The target is a lectin from Pleurotus, or possibly one domain of it: MSYKFVVRVYQTNTNAFFKPVEASVYKAGTWANNDGEHILLLGYDTSAAIRLDAGSEHVVVFLGNHDKNVWCDIDTDIGGKSSAQLNMQYYDGQARERDRKKFQKSANITNKKARKFNVELVGDPSSHLLTANIIIH

The starting binder is a nanobody, numbered sequentially along its chain: DVQLVESGGGLVQPGGSLRLSCAASESLLNIGAMAWYRQGPGEQRELVAVIASDGDAFYADSVKGRFTISRDNAKNMVYLLMSNLRPEDTAVYYCNRGGRRPWGQGTQVTVSS

Computed backbone of the complex, before any changes:
């Protein structure tokens, strides 16, 4: 009945270490940690976010499902907004709703300090089991 | 659970080259990103390179320009081509998904004159 996302993080640089600092779910789901592995159990037609920080740098990754399909997105340089506030923007005609409907299976972004971030979703949406790979440069 | 088996290590002279191989027990299309790590004598394991499912590759600064990570999805293989090897590249090299247990046995690379 639910979707499961196994989240894996790769950090290739040596001048910063990003740590998870916030994890949220829009309407239905839960985040768990199993020996450092982030696992998202997500209900239908909703999404979750995980934020990682290294000092003043941060990245937020969004993972969701809609219409029996899955999507991801990524953002950085988000000012004072929480991951929960940003997650809400994918719904009810708000600013990110079109992005949710794209069903992106990968996304990337570069922050103001020229650091690159990638996310990819892997797996068949019909299995309800996905891997999300987050790559921080 | 995915099993990853490393091979291709050996003894080489400085400036030499080696290609490491990583065989996966499941389809790389279901796995996505794959990475090489290394652990030198008395050192912590460090990430060396990552290749995303679309083939985009990312490198630690210490190996950028000398190492190339690649993947062959049809053969379920990931490779690390190491060129212009230096003594400080001496380490056990591991392929892994996200730096988590279990780790394979790794493959030893020794760069020595």
């Amino acid at each position: 009945m639910s979707y499961k996302f196994v989240v894996r993080v790769y950090q290739t640089n040596t001048n910063a270490f990003f740590k998870p600092v916030e994890a949220s779910v829009y309407k239905a789901g839960t985040w768990a940690n199993n020996d450092g592995e982030h696992i998202l159990l997500l209900g239908y037609d909703t999404s979750a976010a995980i934020r990682l920080d290294a000092g003043s740098e941060h990245v937020v990754v969004f993972l969701g499902n809609h219409d029996k399909n899955v999507w991801c997105d990524i953002d950085t340089d988000i000012g004072g907004k929480s991951s929960a506030q940003l997650n809400m923007q994918y719904y009810d005609g708000q600013a990110r709703e079109r992005d949710r409907k794209k069903f992106q299976k990968s996304a990337n972004i570069t922050n103001k300090k020229a650091r690159k971030f990638n996310v990819e979703l892997v797996g068949d949406p019909s299995s309800h089991l996905l891997t999300a790979n987050i790559i921080i440069h | 659970d995915v099993q990853l088996v490393e091979s291709g290590g050996g003894l080489v002279q400085p400036g030499g080259s080696l290609r490491l191989s990583c065989a996966a027990s499941e389809s790389l299309l279901n796995i996505g990103a794959m990475a090489w790590y290394r652990q030198g004598p008395g050192e912590q394991r460090e990430l060396v390179a990552v290749i995303a499912s679309d083939g985009d590759a990312f490198y630690a600064d210490s190996v950028k320009g000398r190492f190339t990570i690649s993947r062959d999805n049809a053969k379920n293989m990931v490779y690390l081509l190491m060129s212009n090897l230096r003594p400080e590249d001496t380490a056990v090299y591991y392929c892994n998904r996200g730096g988590r247990r279990p780790w394979g046995q790794g493959t030893q690379v020794t760069v020595s004159s």

No experimental measurements are used here, so every structure and every effect on binding is a computational prediction.

## Variant 1: R97K

R97K brings no predicted change from the running best, which for now is the starting design. The binder's R97, in CDR3, rests against the target's R8, putting two positive charges side by side. Lysine keeps both the contact and the charge, which probably explains the similar result. The edit is not kept.

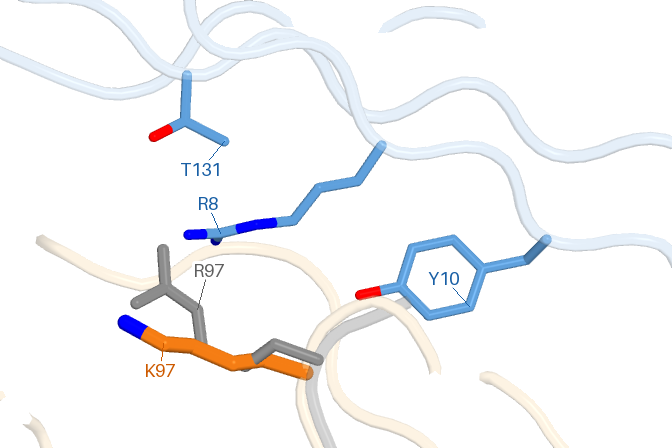
R97K near the target's R8, Y10 and T131, with the old side chain in gray, the new one in orange and the target's residues in blue. Each close-up shows one of several predicted models, with close polar atoms joined by dashes; the description keeps to bonds found in a majority of the models.

## Variant 2: I31Y

With I31Y, the design is predicted to rank below the running best as a binder. I31, in CDR1, only grazes the target's V122, T131 and N133. The tyrosine variant makes a backbone hydrogen bond to the target's N133, so the contacts do not explain the decline. A new hydrogen bond is no guarantee of a better design, and I31 stays.

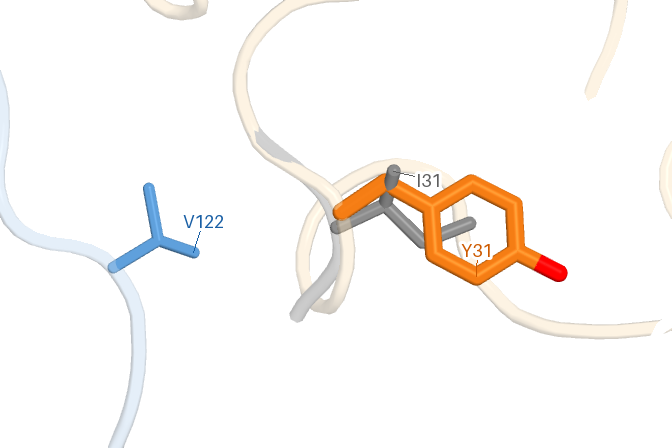
I31Y beside the target's V122.

## Variant 3: L29M

L29M leaves predicted binding on par with the running best. L29 lies in CDR1 at the fringe of the interface, just brushing the target's V122, and methionine does the same. Exchanging similar hydrophobic side chains seems to matter little with so faint a contact. Leucine is retained.

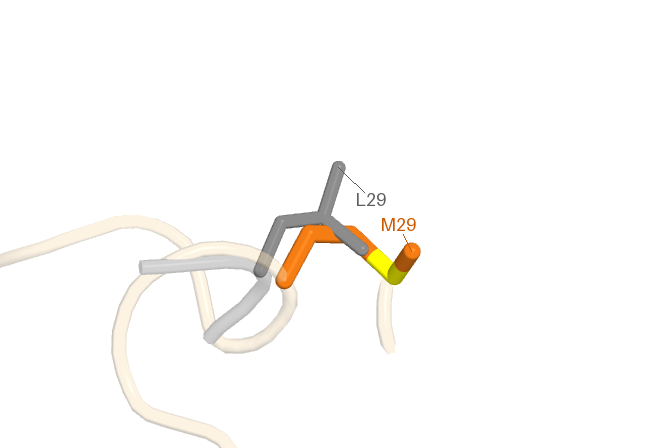
L29M, with no target residue close enough to be drawn.

## Variant 4: R97E

R97E is predicted to bind the target about as well as the running best. Glutamate still lies against the target's R8 and turns the like-charge pairing into a salt bridge. However, the binder's R100 now sits close to R8 and loses its packing and hydrogen bond with the target's G36. These shifts may offset the new attraction, so a charge reversal has to be judged together with its neighbors. The edit is dropped.

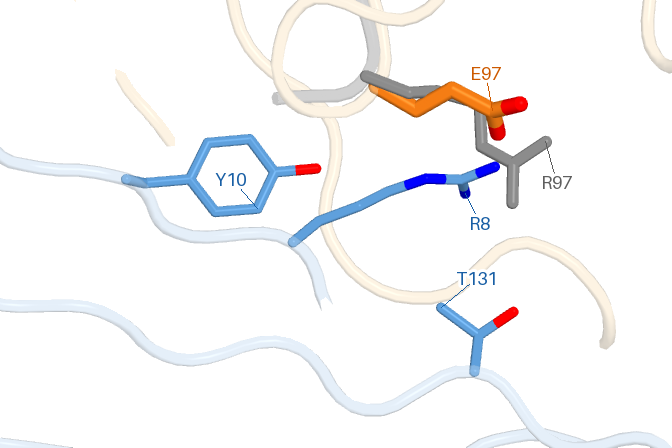
R97E with the target's R8, Y10 and T131.

## Variant 5: L29W

The complex bearing L29W is predicted to be looser than that of the running best. Tryptophan, like leucine, makes only glancing contact with the target's V122, so the contacts offer no explanation. Its large ring may be harder for CDR1 to accommodate than leucine or methionine. The edit is set aside.

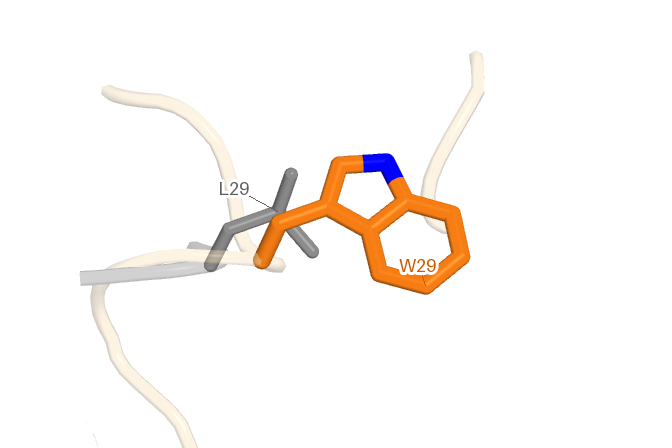
L29W, with no target residue near enough to appear.

## Variant 6: S53W

After S53W, modelled binding falls far below the running best. S53, in CDR2, hydrogen bonds to the target's E120 through both its backbone and its side chain, a small hydroxyl being a good partner for a carboxylate. The tryptophan variant cannot be placed reliably on the target, so its contacts are unknown. Losing the hydroxyl and forcing a large ring into a close polar contact are both plausible causes. Serine stays.

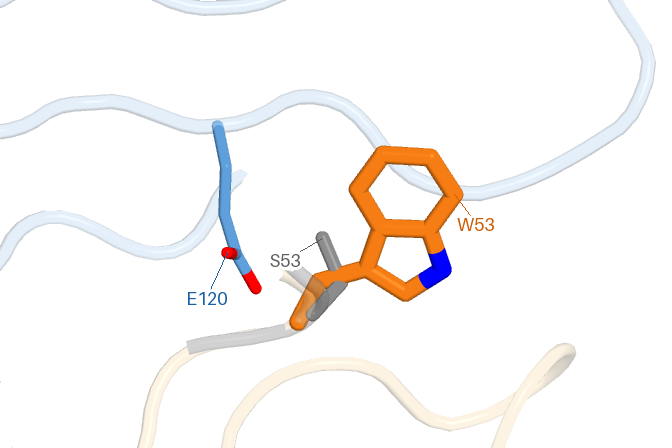
S53W at the target's E120.

## Variant 7: Y59F

Y59F amounts to no predicted change from the running best. Y59, in CDR2, skims the target's T12, as does phenylalanine, suggesting that the hydroxyl contributes little. Elsewhere, the binder's R100 again lets go of the target's G36. That loss has no evident cost here, which weakens it as an explanation for the R97E result. The edit is not carried forward.

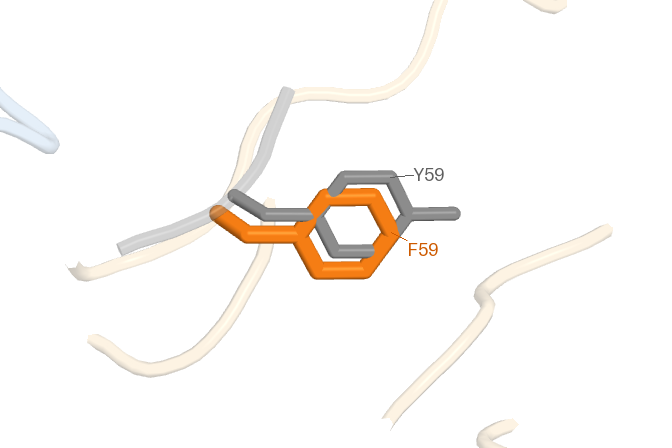
Y59F, with no target residue within drawing range.

## Variant 8: L29F and F58L

With L29F and F58L together, the design is predicted to rank above the running best. F29 remains as marginal to the target's V122 as L29 was. In CDR2, F58 lay against the target's I135 and H137, and the smaller, branched L58 keeps those contacts while also reaching T12. The binder's D56 gains a salt bridge to the target's K116.

The visible changes cluster around position 58, where leucine may fit more snugly, but neither edit is tested alone and neither can take the credit. Both pass into the new running best.

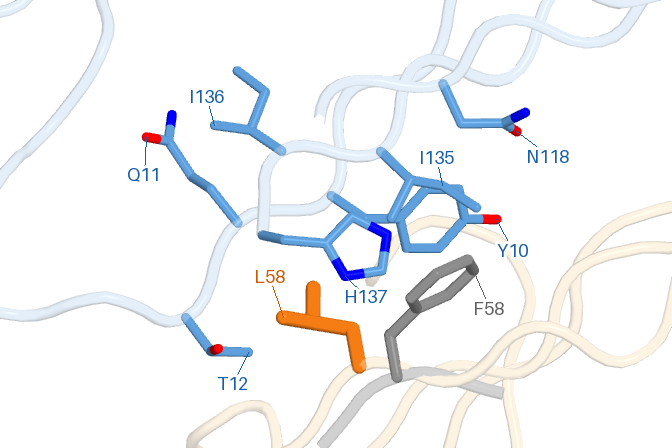
F58L among target residues including Y10, T12, I135 and H137.

## Variant 9: L58Y

L58Y makes predicted binding far looser than in the running best. Tyrosine holds on to the target's I135 and H137 but loses T12, and the salt bridge from the binder's D56 to the target's K116 disappears. This resembles the earlier arrangement with phenylalanine, suggesting that a rigid aromatic ring suits this spot less well than leucine. L58 is kept.

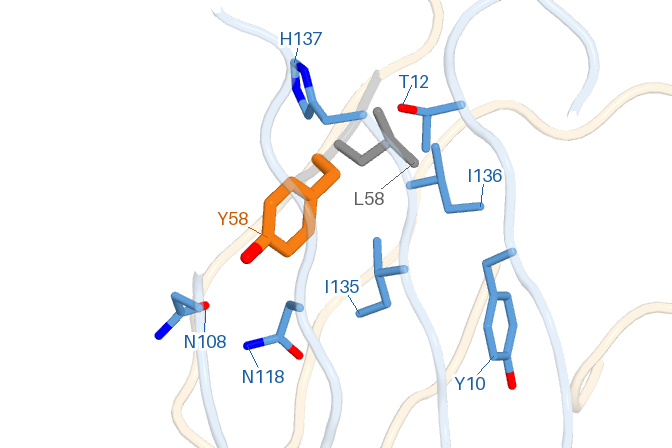
L58Y with nearby target residues, including T12, N118, I135 and H137.

## Variant 10: G32F

G32F is predicted to be a much weaker binder than the running best. G32, in CDR1, makes only faint contact with the target's E120, V122 and N133, and the phenylalanine variant yields no trustworthy binding arrangement. Glycine may be what lets the loop lie this close to the target, or it may allow a backbone shape that other residues resist. Faint contact need not mean spare room, and glycine remains.

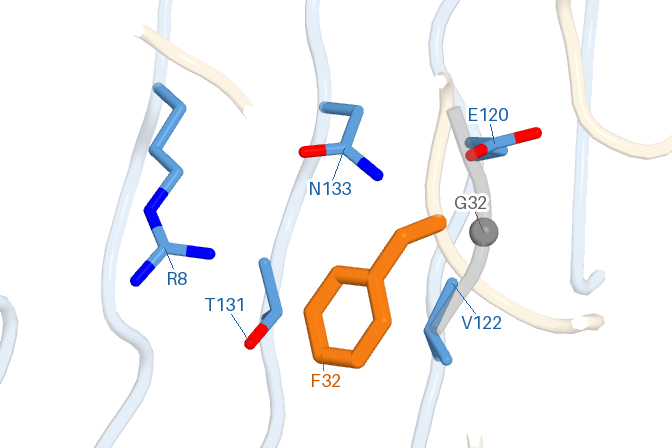
G32F laid onto the earlier design's pose, near the target's R8, E120, V122, T131 and N133.

## Variant 11: R97Q

The complex bearing R97Q is predicted to be tighter than that of the running best. In the current design, R97 holds its positive charge near the target's R8 without packing against it. Neutral glutamine settles against R8, and the binder's R101 gains contact with the target's D35.

Relief of repulsion is a plausible contributor and fits the unchanged result with lysine. Glutamate also removed that repulsion without benefit, however, so a neutral side chain may suit these charged surroundings better, or the intervening edits may matter. R97Q joins the running best.

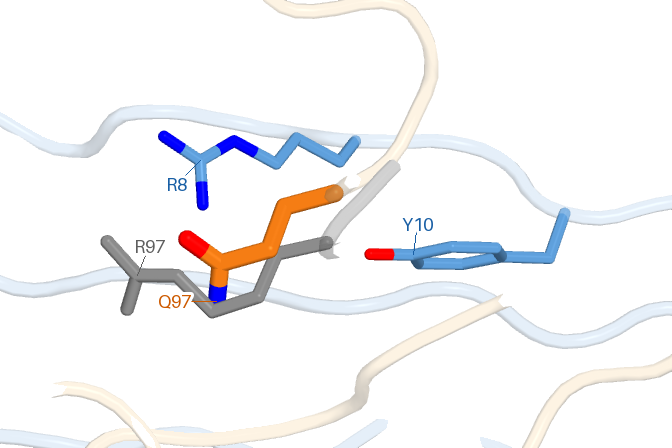
R97Q alongside the target's R8 and Y10.

## Variant 12: A33L and Q97F

After A33L and Q97F together, modelled binding drops far below the running best. A33, in CDR1, nestles against the target's Y10 and N133 while its backbone hydrogen bonds to E120, and Q97 leans on the target's R8. With both enlarged, the binder has no dependable predicted placement. Leucine may crowd the space that alanine fills, or phenylalanine may fit poorly beside R8, but the paired edits cannot separate these possibilities. Neither is kept.

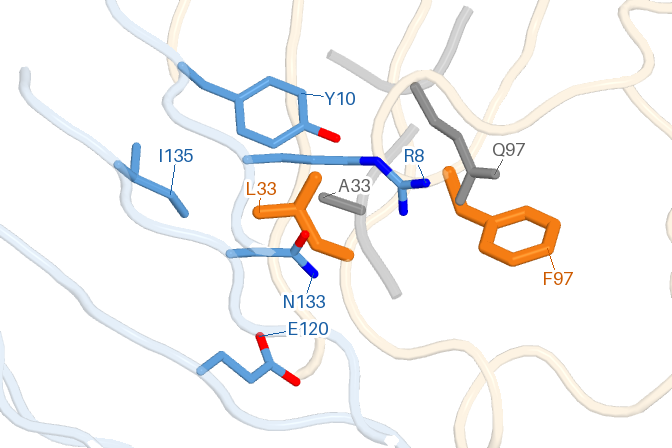
A33L and Q97F with the target's R8, Y10, E120, N133 and I135.

## Variant 13: N30W

N30W gives no predicted change from the running best. N30, in CDR1, has only a passing contact with the target's V122, whereas tryptophan extends to lie against the target's G123 and D124. There appears to be room for a large ring, but a glycine and a charged aspartate probably offer it little hydrophobic surface. Asparagine is retained.

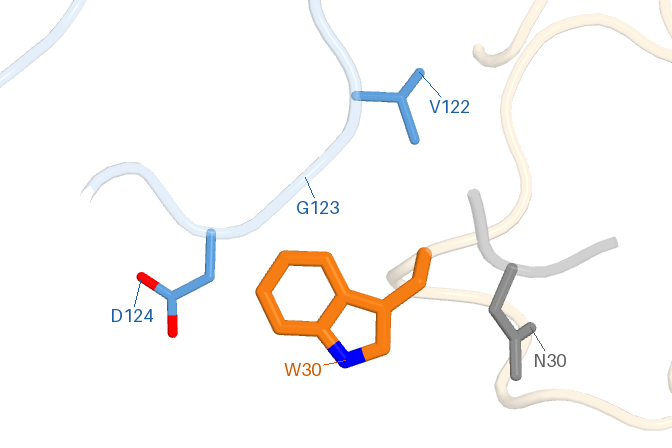
N30W next to the target's V122, G123 and D124.

## Variant 14: L58Y with Q97 in place

With L58Y, now made in the design carrying Q97, the binder is predicted to rank below the running best. This time tyrosine preserves leucine's contacts with the target's T12, I135 and H137, and the binder's V50 gains contact with I135. Loss of T12 therefore cannot account for both tyrosine results. What they share is the broken salt bridge between the binder's D56 and the target's K116, which may signal that the ring shifts CDR2. Leucine again stays.

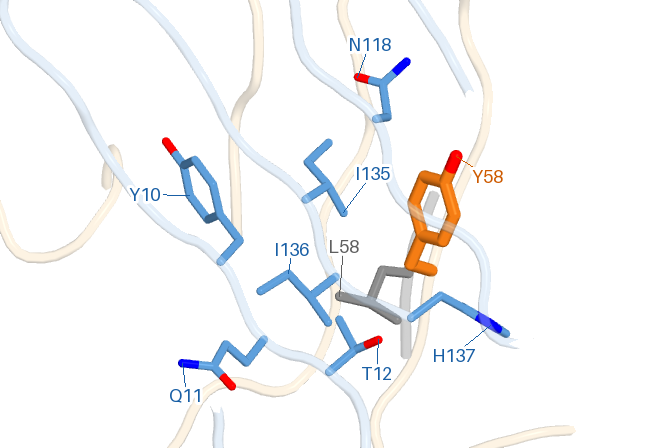
L58Y in the Q97 design, surrounded by target residues including Q11, T12, I135 and H137.

## Variant 15: A52N

A52N makes predicted binding tighter than in the running best. A52, in CDR2, scarcely reaches the target's E120 and I135. Asparagine presses against both and hydrogen bonds to the target's N118. Around it, the binder's V50 gains contact with I135, D56 hydrogen bonds to H137 and L58 reaches Q11, while R101 loses its packing against the target's D35. A modest polar side chain seems to fill unused space and help seat CDR2. The edit is carried forward.

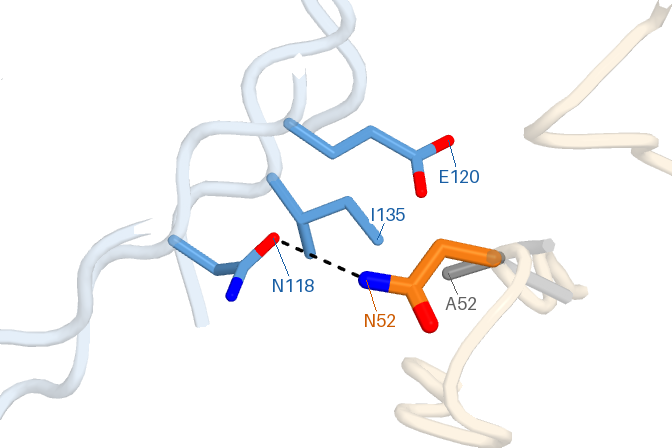
A52N with the target's N118, E120 and I135.

## The best design

The best design carries L29F, A52N, F58L and R97Q. It is predicted to bind far better than the starting design, and its interface is modelled with confidence.

Its sequence is: DVQLVESGGGLVQPGGSLRLSCAASESLFNIGAMAWYRQGPGEQRELVAVINSDGDALYADSVKGRFTISRDNAKNMVYLLMSNLRPEDTAVYYCNQGGRRPWGQGTQVTVSS

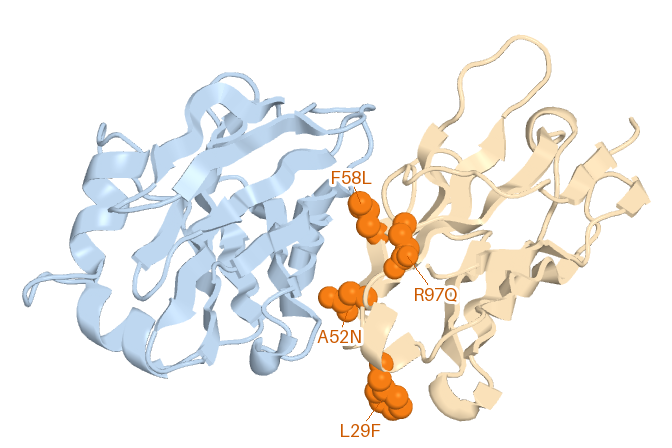
The whole final complex, with the target in pale blue, the binder in pale orange and the side chains that differ from the start as orange spheres.

## What this target wants

The predictions favor a binder that lies close against the target's strands, around Y10, E120 and I135. Small or aliphatic binder residues, A33, A35, L47 and V50, surround the target's Y10, and the backbone of the binder's G98 hydrogen bonds to it. The target's E120 is held by the binder's S53 and the backbone of A33. Apart from S53, these residues are not tested individually, so their roles are read from the modelled structure.

In CDR2, the predictions favor serine at 53, asparagine at 52 to meet the target's N118, and leucine over tyrosine at 58, against the target's Q11, T12, I135 and H137. The binder's D56 and D61 add hydrogen bonds to the target's H137 and T14. The salt bridge to the target's K116 is not among the final contacts, so it appears dispensable. Beside the target's R8, the predictions favor neutral glutamine at binder position 97, although the binder's R100 still leaves a positive charge nearby.

The edits to avoid mostly add bulk. G32F, S53W and the combination of A33L with Q97F are strongly disfavored, and L29W and I31Y are also predicted to weaken binding. At the fringe, L29M, N30W and Y59F make no clear difference. Overall, the predictions favor compact side chains matched to the local polarity, with large rings kept out of the close-fitting center.